User: The target is the Fe2+/Zn2+ uptake regulation protein.

Target sequence: MSLTVHQQRVWSLLQQAEGPMSAYALLEHLRTDGFNAPTQVYRALEKLARQGLVHRLESLNAYVACREDGCDAGDFKAYAICDHCGRVEESARADLGRDLRQWMDGQDFKLQRPVIELHGICRGCDPDRQGQD

Starting minibinder sequence: SLEEIRKAAETYFKELLEKKGYKVDVFIDYEDDEPDVIVEAFTKKDDPIDRSEILEAVKEFSEKHDGANIILGVIYGKNPADRNYVLIRPNN

In silico complex, binder last:
């Protein structure tokens, strides 16, 4: 493993978090660990993301630790985000990725990286499951 | 020395960037495999259009001061709790 102490601290914090954390939130939690500037956090996140250990949720501008399979194994992972509790579920569909790539090829656009984030309500937060209104 | 490079970077990048509305801080960070001279540039702009000029400046400075890695972090946006960033390195 080639992670620095700072990278390990950022990764550990994300692994323990109950939901996504912004770079700002990470910095505030890590000040006692020698993090004094935002660029230190962003640099660590860049390395962790490149290694498939964390993923940036674009719609939230926040980060999650990847599952043990890593974030870089599947081209087209989707993230289901509960807007009520912040839970994030990762799912991969190879057929969806192929369809998106094929569609963009027909538009003369080179698809390099899809961002698939689905906002909704998880089973535990769904009012239809908690009662009838 | 590394401190001399940090001071040179501070002078150079403050002169370049503060007139463009950035707030600039420069520091040394030893936590990576190599020490870095980090230039942080903050702006409230939603999208800093100066990226190509900044990249050229980082390349020129890095060529002149080959004793340190230079990394420029541009942190931008109006919301202090939800800003965006880009890291600019002399090799890209």
């Amino acid at each position: 493993m080639s992670l620095t102490v700072h990278q390990q601290r950022v990764w550990s914090l994300l692994q323990q978090a109950e939901g996504p954390m912004s770079a700002y939130a990470l910095l505030e939690h890590l000040r006692t660990d020698g993090f004094n500037a935002p660029t230190q956090v962003y640099r660590a996140l860049e390395k962790l993301a490149r290694q498939g250990l964390v993923h940036r949720l674009e719609s939230l501008n926040a980060y999650v630790a990847c599952r043990e399979d890593g974030c870089d194994a599947g081209d087209f992972k989707a993230y289901a985000i509960c807007d009520h509790c912040g839970r994030v579920e990762e799912s991969a569909r190879a057929d969806l990725g192929r369809d998106l790539r094929q569609w963009m090829d027909g538009q003369d656009f080179k698809l390099q990286r899809p961002v698939i984030e689905l906002h909704g309500i998880c089973r535990g937060c769904d009012p239809d499951r908690q009662g009838q209104d | 020395s590394l401190e001399e490079i940090r001071k040179a970077a501070e002078t150079y990048f403050k002169e370049l960037l503060e007139k463009k509305g950035y707030k600039v801080d420069v520091f040394i960070d030893y936590e990576d495999d190599e020490p870095d001279v980090i230039v942080e540039a903050f702006t409230k702009k939603d999208d800093p259009i100066d990226r190509s000029e900044i990249l050229e400046a980082v390349k020129e400075f890095s060529e002149k001061h080959d004793g340190a890695n230079i990394i420029l972090g541009v942190i931008y946006g109006k919301n202090p709790a939800d800003r965006n960033y880009v890291l600019i390195r002399p090799n890209n």

Reply: All structures and binding outcomes here are computed predictions, and none has been measured.

User: The first candidate changes binder Ile38 to Trp and Pro80 to Tyr. Ile38, on strand 2, rests against target Thr39, while Pro80, in a loop, grazes target Tyr24. What happens?

Reply: Computed binding goes down sharply, and no reliable bound arrangement emerges. Tryptophan may be too bulky for the space beside target Thr39, but the two changes cannot be judged separately. The starting sequence remains the working design.

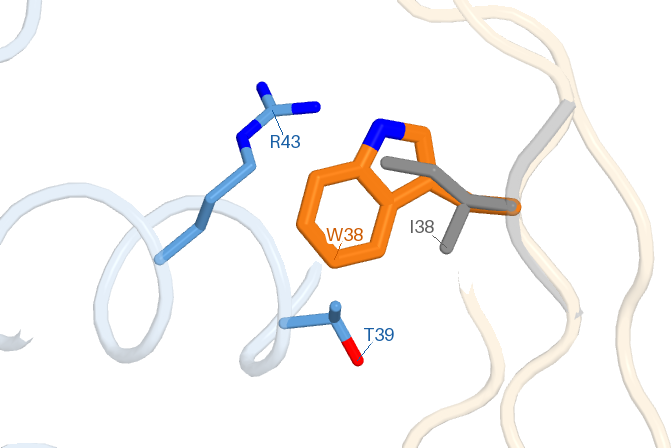
Ile38 to Trp, overlaid on the earlier pose near target Thr39 and Arg43, with the old side chain gray, the new one orange and target residues blue. The close-ups each come from a single predicted structure, whose polar contacts are dashed; the discussion ignores those that don't recur across predictions.

User: What about binder Phe42 to Gly? This strand 2 residue has no consistent contact with the target.

Reply: Computed binding goes down, so Phe42 stays. Glycine makes no consistent contact either, but others shift: binder Asp32 gains a salt bridge to target Lys47, while binder Ala81 leaves target Tyr24. Replacing a large ring with flexible glycine may loosen the sheet that supports the interface.

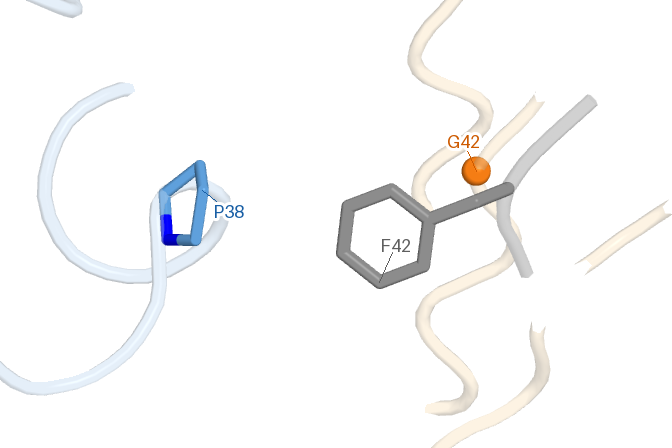
Phe42 to Gly, with target Pro38.

User: Next come binder Asp32 to Glu and Glu40 to Arg. Asp32, in a loop, forms a salt bridge with target Arg43. Glu40, on strand 2, hydrogen bonds to the backbone and side chain of target Thr39.

Reply: The pair sends computed binding far down and is discarded. There is no trustworthy pose to inspect. Arginine's side chain cannot accept hydrogen bonds as glutamate's does, which makes position 40 a plausible cause, though this candidate does not isolate it.

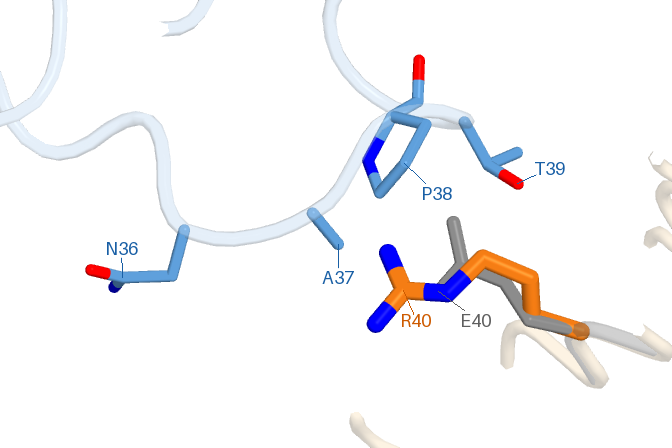
Glu40 to Arg, overlaid on the earlier pose beside target Asn36, Ala37, Pro38 and Thr39.

User: And binder Ala81 to Glu with Asn84 to Phe? Loop residue Ala81 lies against target Tyr24, and Asn84, on strand 4, brushes target Arg56 and Asn61.

Reply: Computed binding goes down steeply, leaving the working design as it is. The binder cannot be placed with confidence. Either a charge beside the target's tyrosine or a large nonpolar ring among polar neighbors could be responsible.

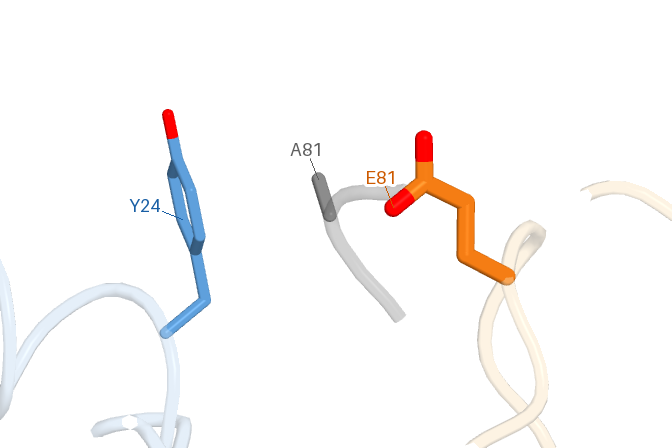
Ala81 to Glu, overlaid on the earlier pose near target Tyr24.

User: How does binder Glu31 to Leu fare? The glutamate sits in a loop against target His6.

Reply: Computed binding goes up, and this becomes the working design. Leu31 nestles among target His6, Gly34, Phe35 and Gln40, and its backbone hydrogen bonds to that histidine. This partly nonpolar patch probably suits leucine, which can be buried without the cost of stripping water from a charge.

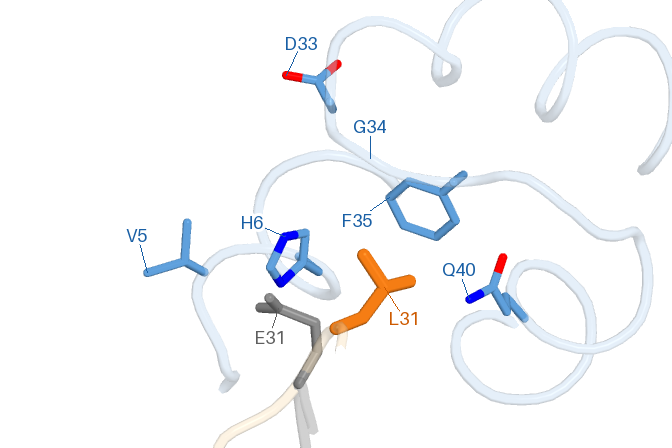
Glu31 to Leu, with target His6, Gly34, Phe35 and Gln40.

User: Now take binder Ile38 to Ala and Ile71 to Val. Ile38 touches target Thr39 and Arg43, and Ile71, on strand 3, meets the same arginine.

Reply: Computed binding stays about level, and neither change is kept. Ala38 loses consistent contact, while Val71 still reaches target Arg43. The packing supplied by Ile38 seems dispensable here.

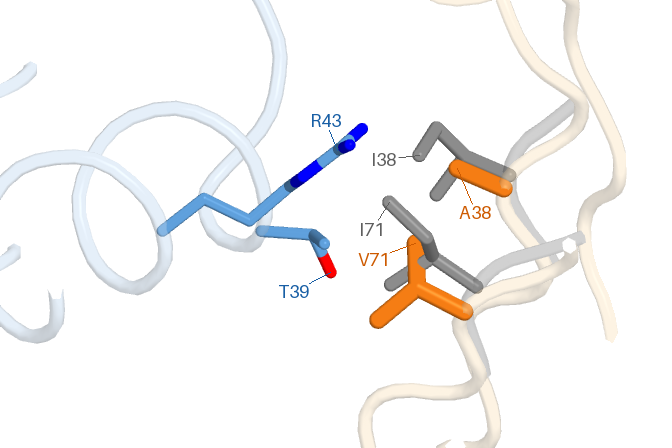
Ile38 to Ala and Ile71 to Val, with target Thr39 and Arg43.

User: What does binder Ile71 to Val do alone, at that contact with target Arg43?

Reply: It leaves computed binding essentially unchanged, so Ile71 stays. Valine preserves the contact, suggesting that isoleucine's extra carbon adds little. It is therefore unlikely that valine masks a large penalty in the previous candidate.

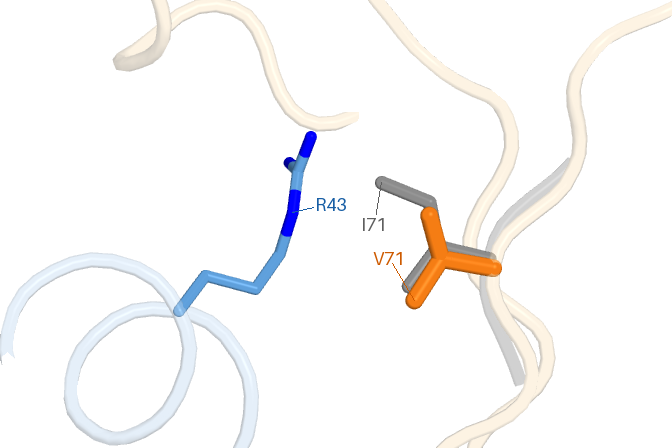
Ile71 to Val, beside target Arg43.

User: Another candidate changes two binder loop residues, Asp32 to Glu and Arg83 to Trp. Asp32 now only skims target Thr4 and Gln7, and the Arg83 backbone hydrogen bonds to target Asn61.

Reply: Computed binding goes up, and both changes enter the working design. Glu32 hydrogen bonds to target Gln7, lies against target Arg43 and forms a salt bridge with target Lys47. Trp83 retains the backbone bond and adds contact with target Pro38. Glutamate's longer reach and the nonpolar fit of tryptophan against proline could each help, but their shares are unknown.

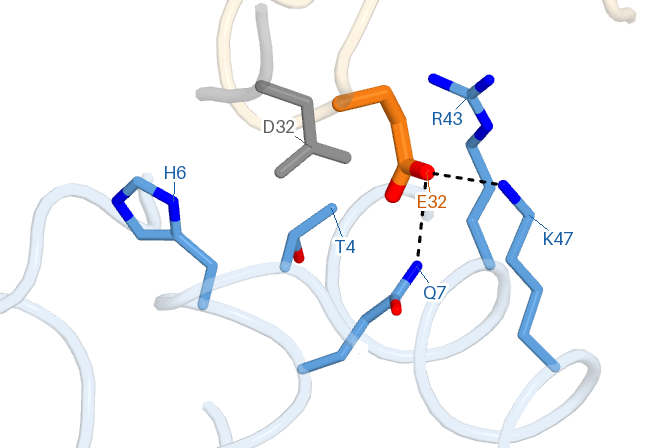
Asp32 to Glu, with target Thr4, His6, Gln7, Arg43 and Lys47.

User: What about binder Glu40 to Asp with Asn84 to Val? Glu40 touches target Pro38 and Thr39 and bonds to the threonine's backbone and side chain. Asn84 now hydrogen bonds to target Arg56.

Reply: With these, computed binding goes down, and both are dropped. Asp40 still bonds to the side chain of target Thr39 but loses the backbone bond and the packing. Val84 has no lasting contact. Aspartate is probably too short and valine lacks a polar side chain, so either could contribute.

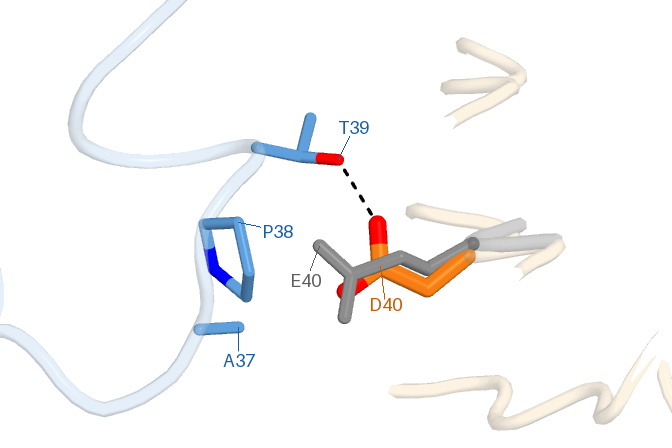
Glu40 to Asp, with target Ala37, Pro38 and Thr39.

User: Consider binder Asp29 to Arg, on strand 1. The aspartate hydrogen bonds to target Gln40 and forms a salt bridge with target Arg43.

Reply: Computed binding goes down, so Asp29 is retained. Arg29 gives up both interactions and leans on target Ala37, while binder Phe27 loses its target contacts. Binder Glu34 picks up a salt bridge with target Arg43, apparently without making up the loss. A positive charge likely fits poorly so near that arginine.

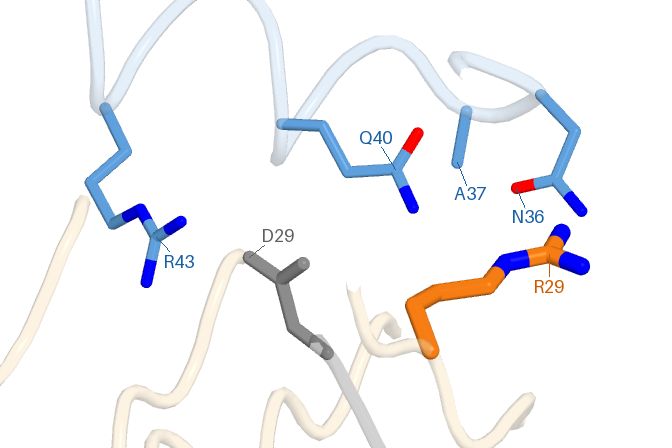
Asp29 to Arg, with target Asn36, Ala37, Gln40 and Arg43.

User: And binder Leu31 to Met with Asp82 to Glu? Leu31 occupies the patch around target His6, and loop residue Asp82 bonds through its backbone to target Asn61.

Reply: Computed binding holds roughly steady, and the working design stands. Met31 reproduces leucine's contacts, while Glu82 only brushes target Asn61. The patch appears to accept either nonpolar side chain.

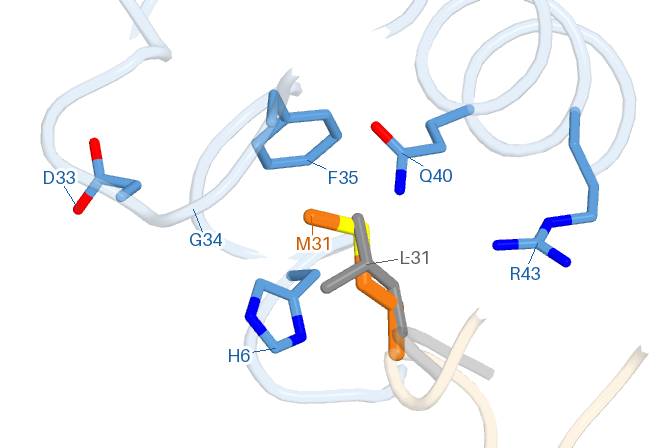
Leu31 to Met, with target His6, Gly34, Phe35 and Gln40.

User: Suppose binder Asp82 to Glu, at that same bond, comes with Pro80 to Val. Pro80 now rests on target Tyr24.

Reply: There is little difference in computed binding, and neither is adopted. Val80 keeps the tyrosine contact, and Glu82 again loses the bond to target Asn61. That bond seems not to be essential.

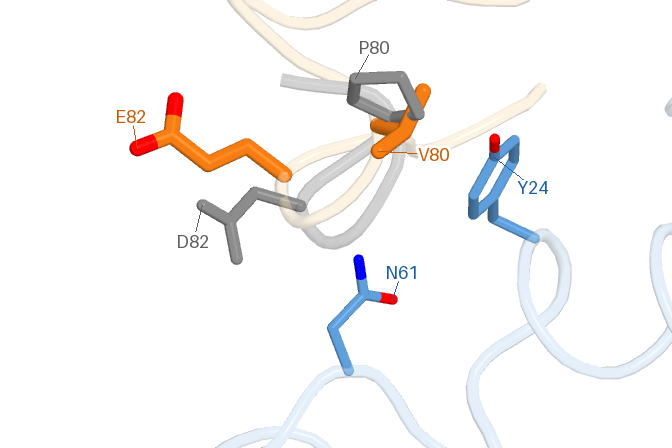
Pro80 to Val and Asp82 to Glu, with target Tyr24 and Asn61.

User: How about binder Phe27 to Leu with Leu31 to Met? Phe27, on strand 1, covers target Ala37 and Gln40, and Leu31 meets target His6, Gly34, Phe35 and Gln40.

Reply: Computed binding is about the same, so both are left out. Leu27 reaches only target Ala37, and Met31 fills its patch without the backbone bond to target His6. Some contacts with target Gln7 and Arg43 also disappear. The contacts do not explain why these losses cost so little.

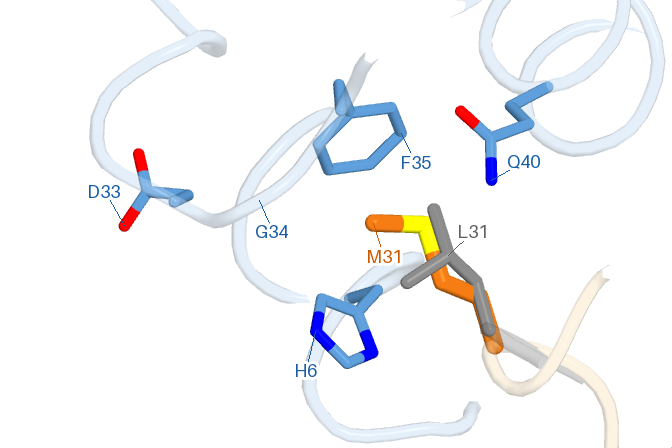
Leu31 to Met, among target His6, Asp33, Gly34, Phe35 and Gln40.

User: Next are binder Gly73 to Ala and Arg89 to Tyr. Gly73, on strand 3, scarcely reaches target Thr39. Loop residue Arg89 forms a salt bridge with target Glu46 and sits near target Arg43.

Reply: Together they bring computed binding up and join the working design. Ala73 presses against target Thr39, while Tyr89 only grazes target Glu46. The added methyl may fill a gap and steady the strand, and relieving repulsion from target Arg43 may outweigh the lost salt bridge. Neither change can be credited alone.

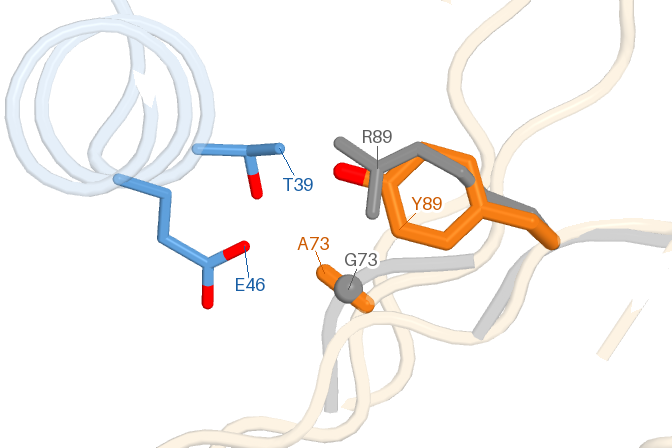
Arg89 to Tyr and Gly73 to Ala, with target Thr39 and Glu46.

User: What follows from binder Asn69 to Ser and Ala81 to Glu? Both are in loops, Asn69 without regular target contact and Ala81 now just skimming target Ser22 and Tyr24.

Reply: Computed binding hardly moves, and neither is carried forward. Ser69 makes no regular contact, and Glu81 settles against target Tyr24. This tolerance hints that Asn84 to Phe drives the earlier steep drop, although the surrounding sequence now differs.

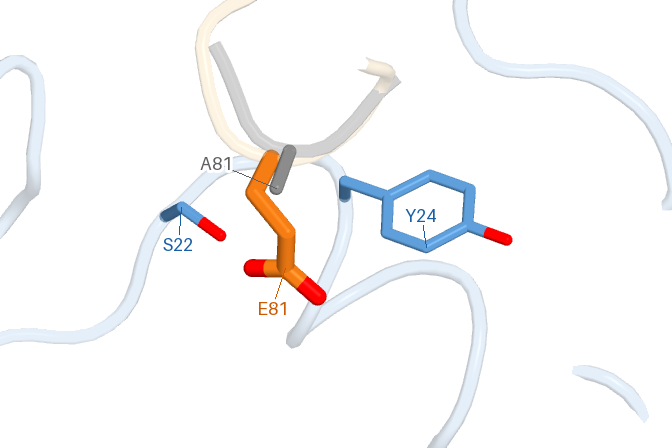
Ala81 to Glu, with target Ser22 and Tyr24.

User: And binder Lys20 to Tyr with Ile71 to Val? Lys20, in helix 1, has no stable target contact, and Ile71 now only brushes target Arg43.

Reply: Computed binding is again about level, so the working design is unchanged. Tyr20 finds no stable partner, and Val71 keeps only the glancing contact. Both positions probably contribute little directly.

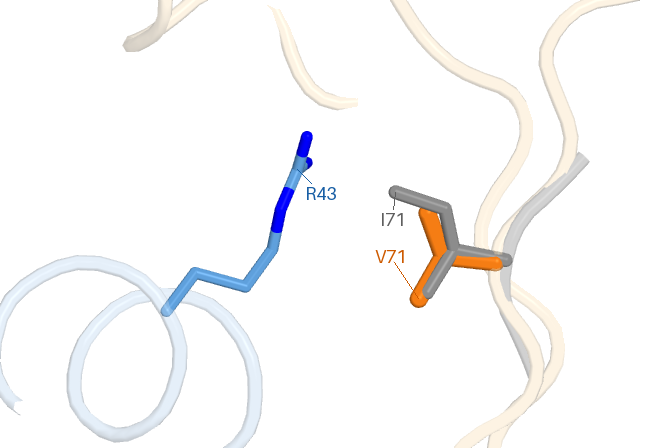
Ile71 to Val, near target Arg43.

User: What about binder Asp33 to Pro with Ala81 to Glu? Loop residue Asp33 lightly touches target Thr4, as Ala81 does target Ser22 and Tyr24.

Reply: Computed binding remains much the same, and neither is kept. Pro33 sits against target Thr4, Glu81 stays marginal, and binder Leu31 loses its backbone bond to target His6. The gain and loss may cancel, or both may be minor.

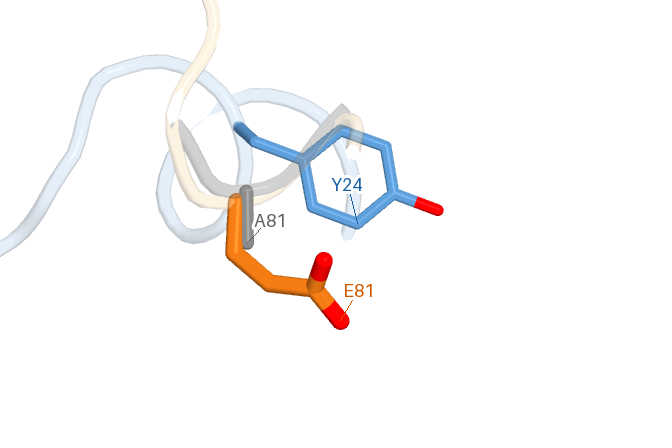
Ala81 to Glu, beside target Tyr24.

User: Which design comes out best overall?

Reply: It is the working design carrying Glu31 to Leu, Asp32 to Glu, Gly73 to Ala, Arg83 to Trp and Arg89 to Tyr. Its computed binding is far above that of the start, and its interface is predicted with confidence.

Final sequence: SLEEIRKAAETYFKELLEKKGYKVDVFIDYLEDEPDVIVEAFTKKDDPIDRSEILEAVKEFSEKHDGANIILAVIYGKNPADWNYVLIYPNN

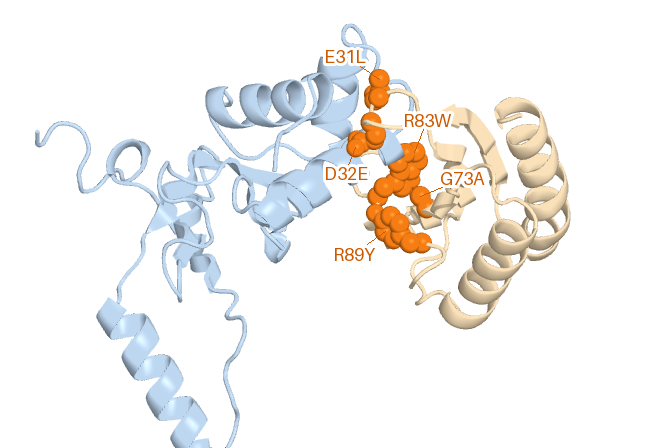
The final complex, with the target pale blue, the binder pale orange and side chains that differ from the start as orange spheres.

User: What does this target want from a binder?

Reply: The predictions favor acidic side chains around target Arg43, supplied by binder Asp29, Glu32 and Asp36. They also favor glutamate at binder position 40, long enough to bond to both the backbone and side chain of target Thr39.

Nonpolar packing surrounds these polar contacts. The clearest preference is for leucine at binder position 31, against target His6 and Phe35, with methionine apparently comparable. Binder Ala73 on target Thr39 and binder Trp83 on target Pro38 each belong to a favorable pair of changes, as do Glu32 and the uncharged Tyr89. On strand 4, binder Asn84 bonds to target Asn61, while binder Tyr85 and Leu87 cover the target helix bearing Tyr42, Arg43 and Glu46, although no candidate varies those two binder residues.

The predictions disfavor arginine at binder position 29 and glycine at 42. Less certainly, because the evidence comes from paired changes, they argue against a bulky ring at 38, a shorter or positive side chain at 40, and a nonpolar one at 84.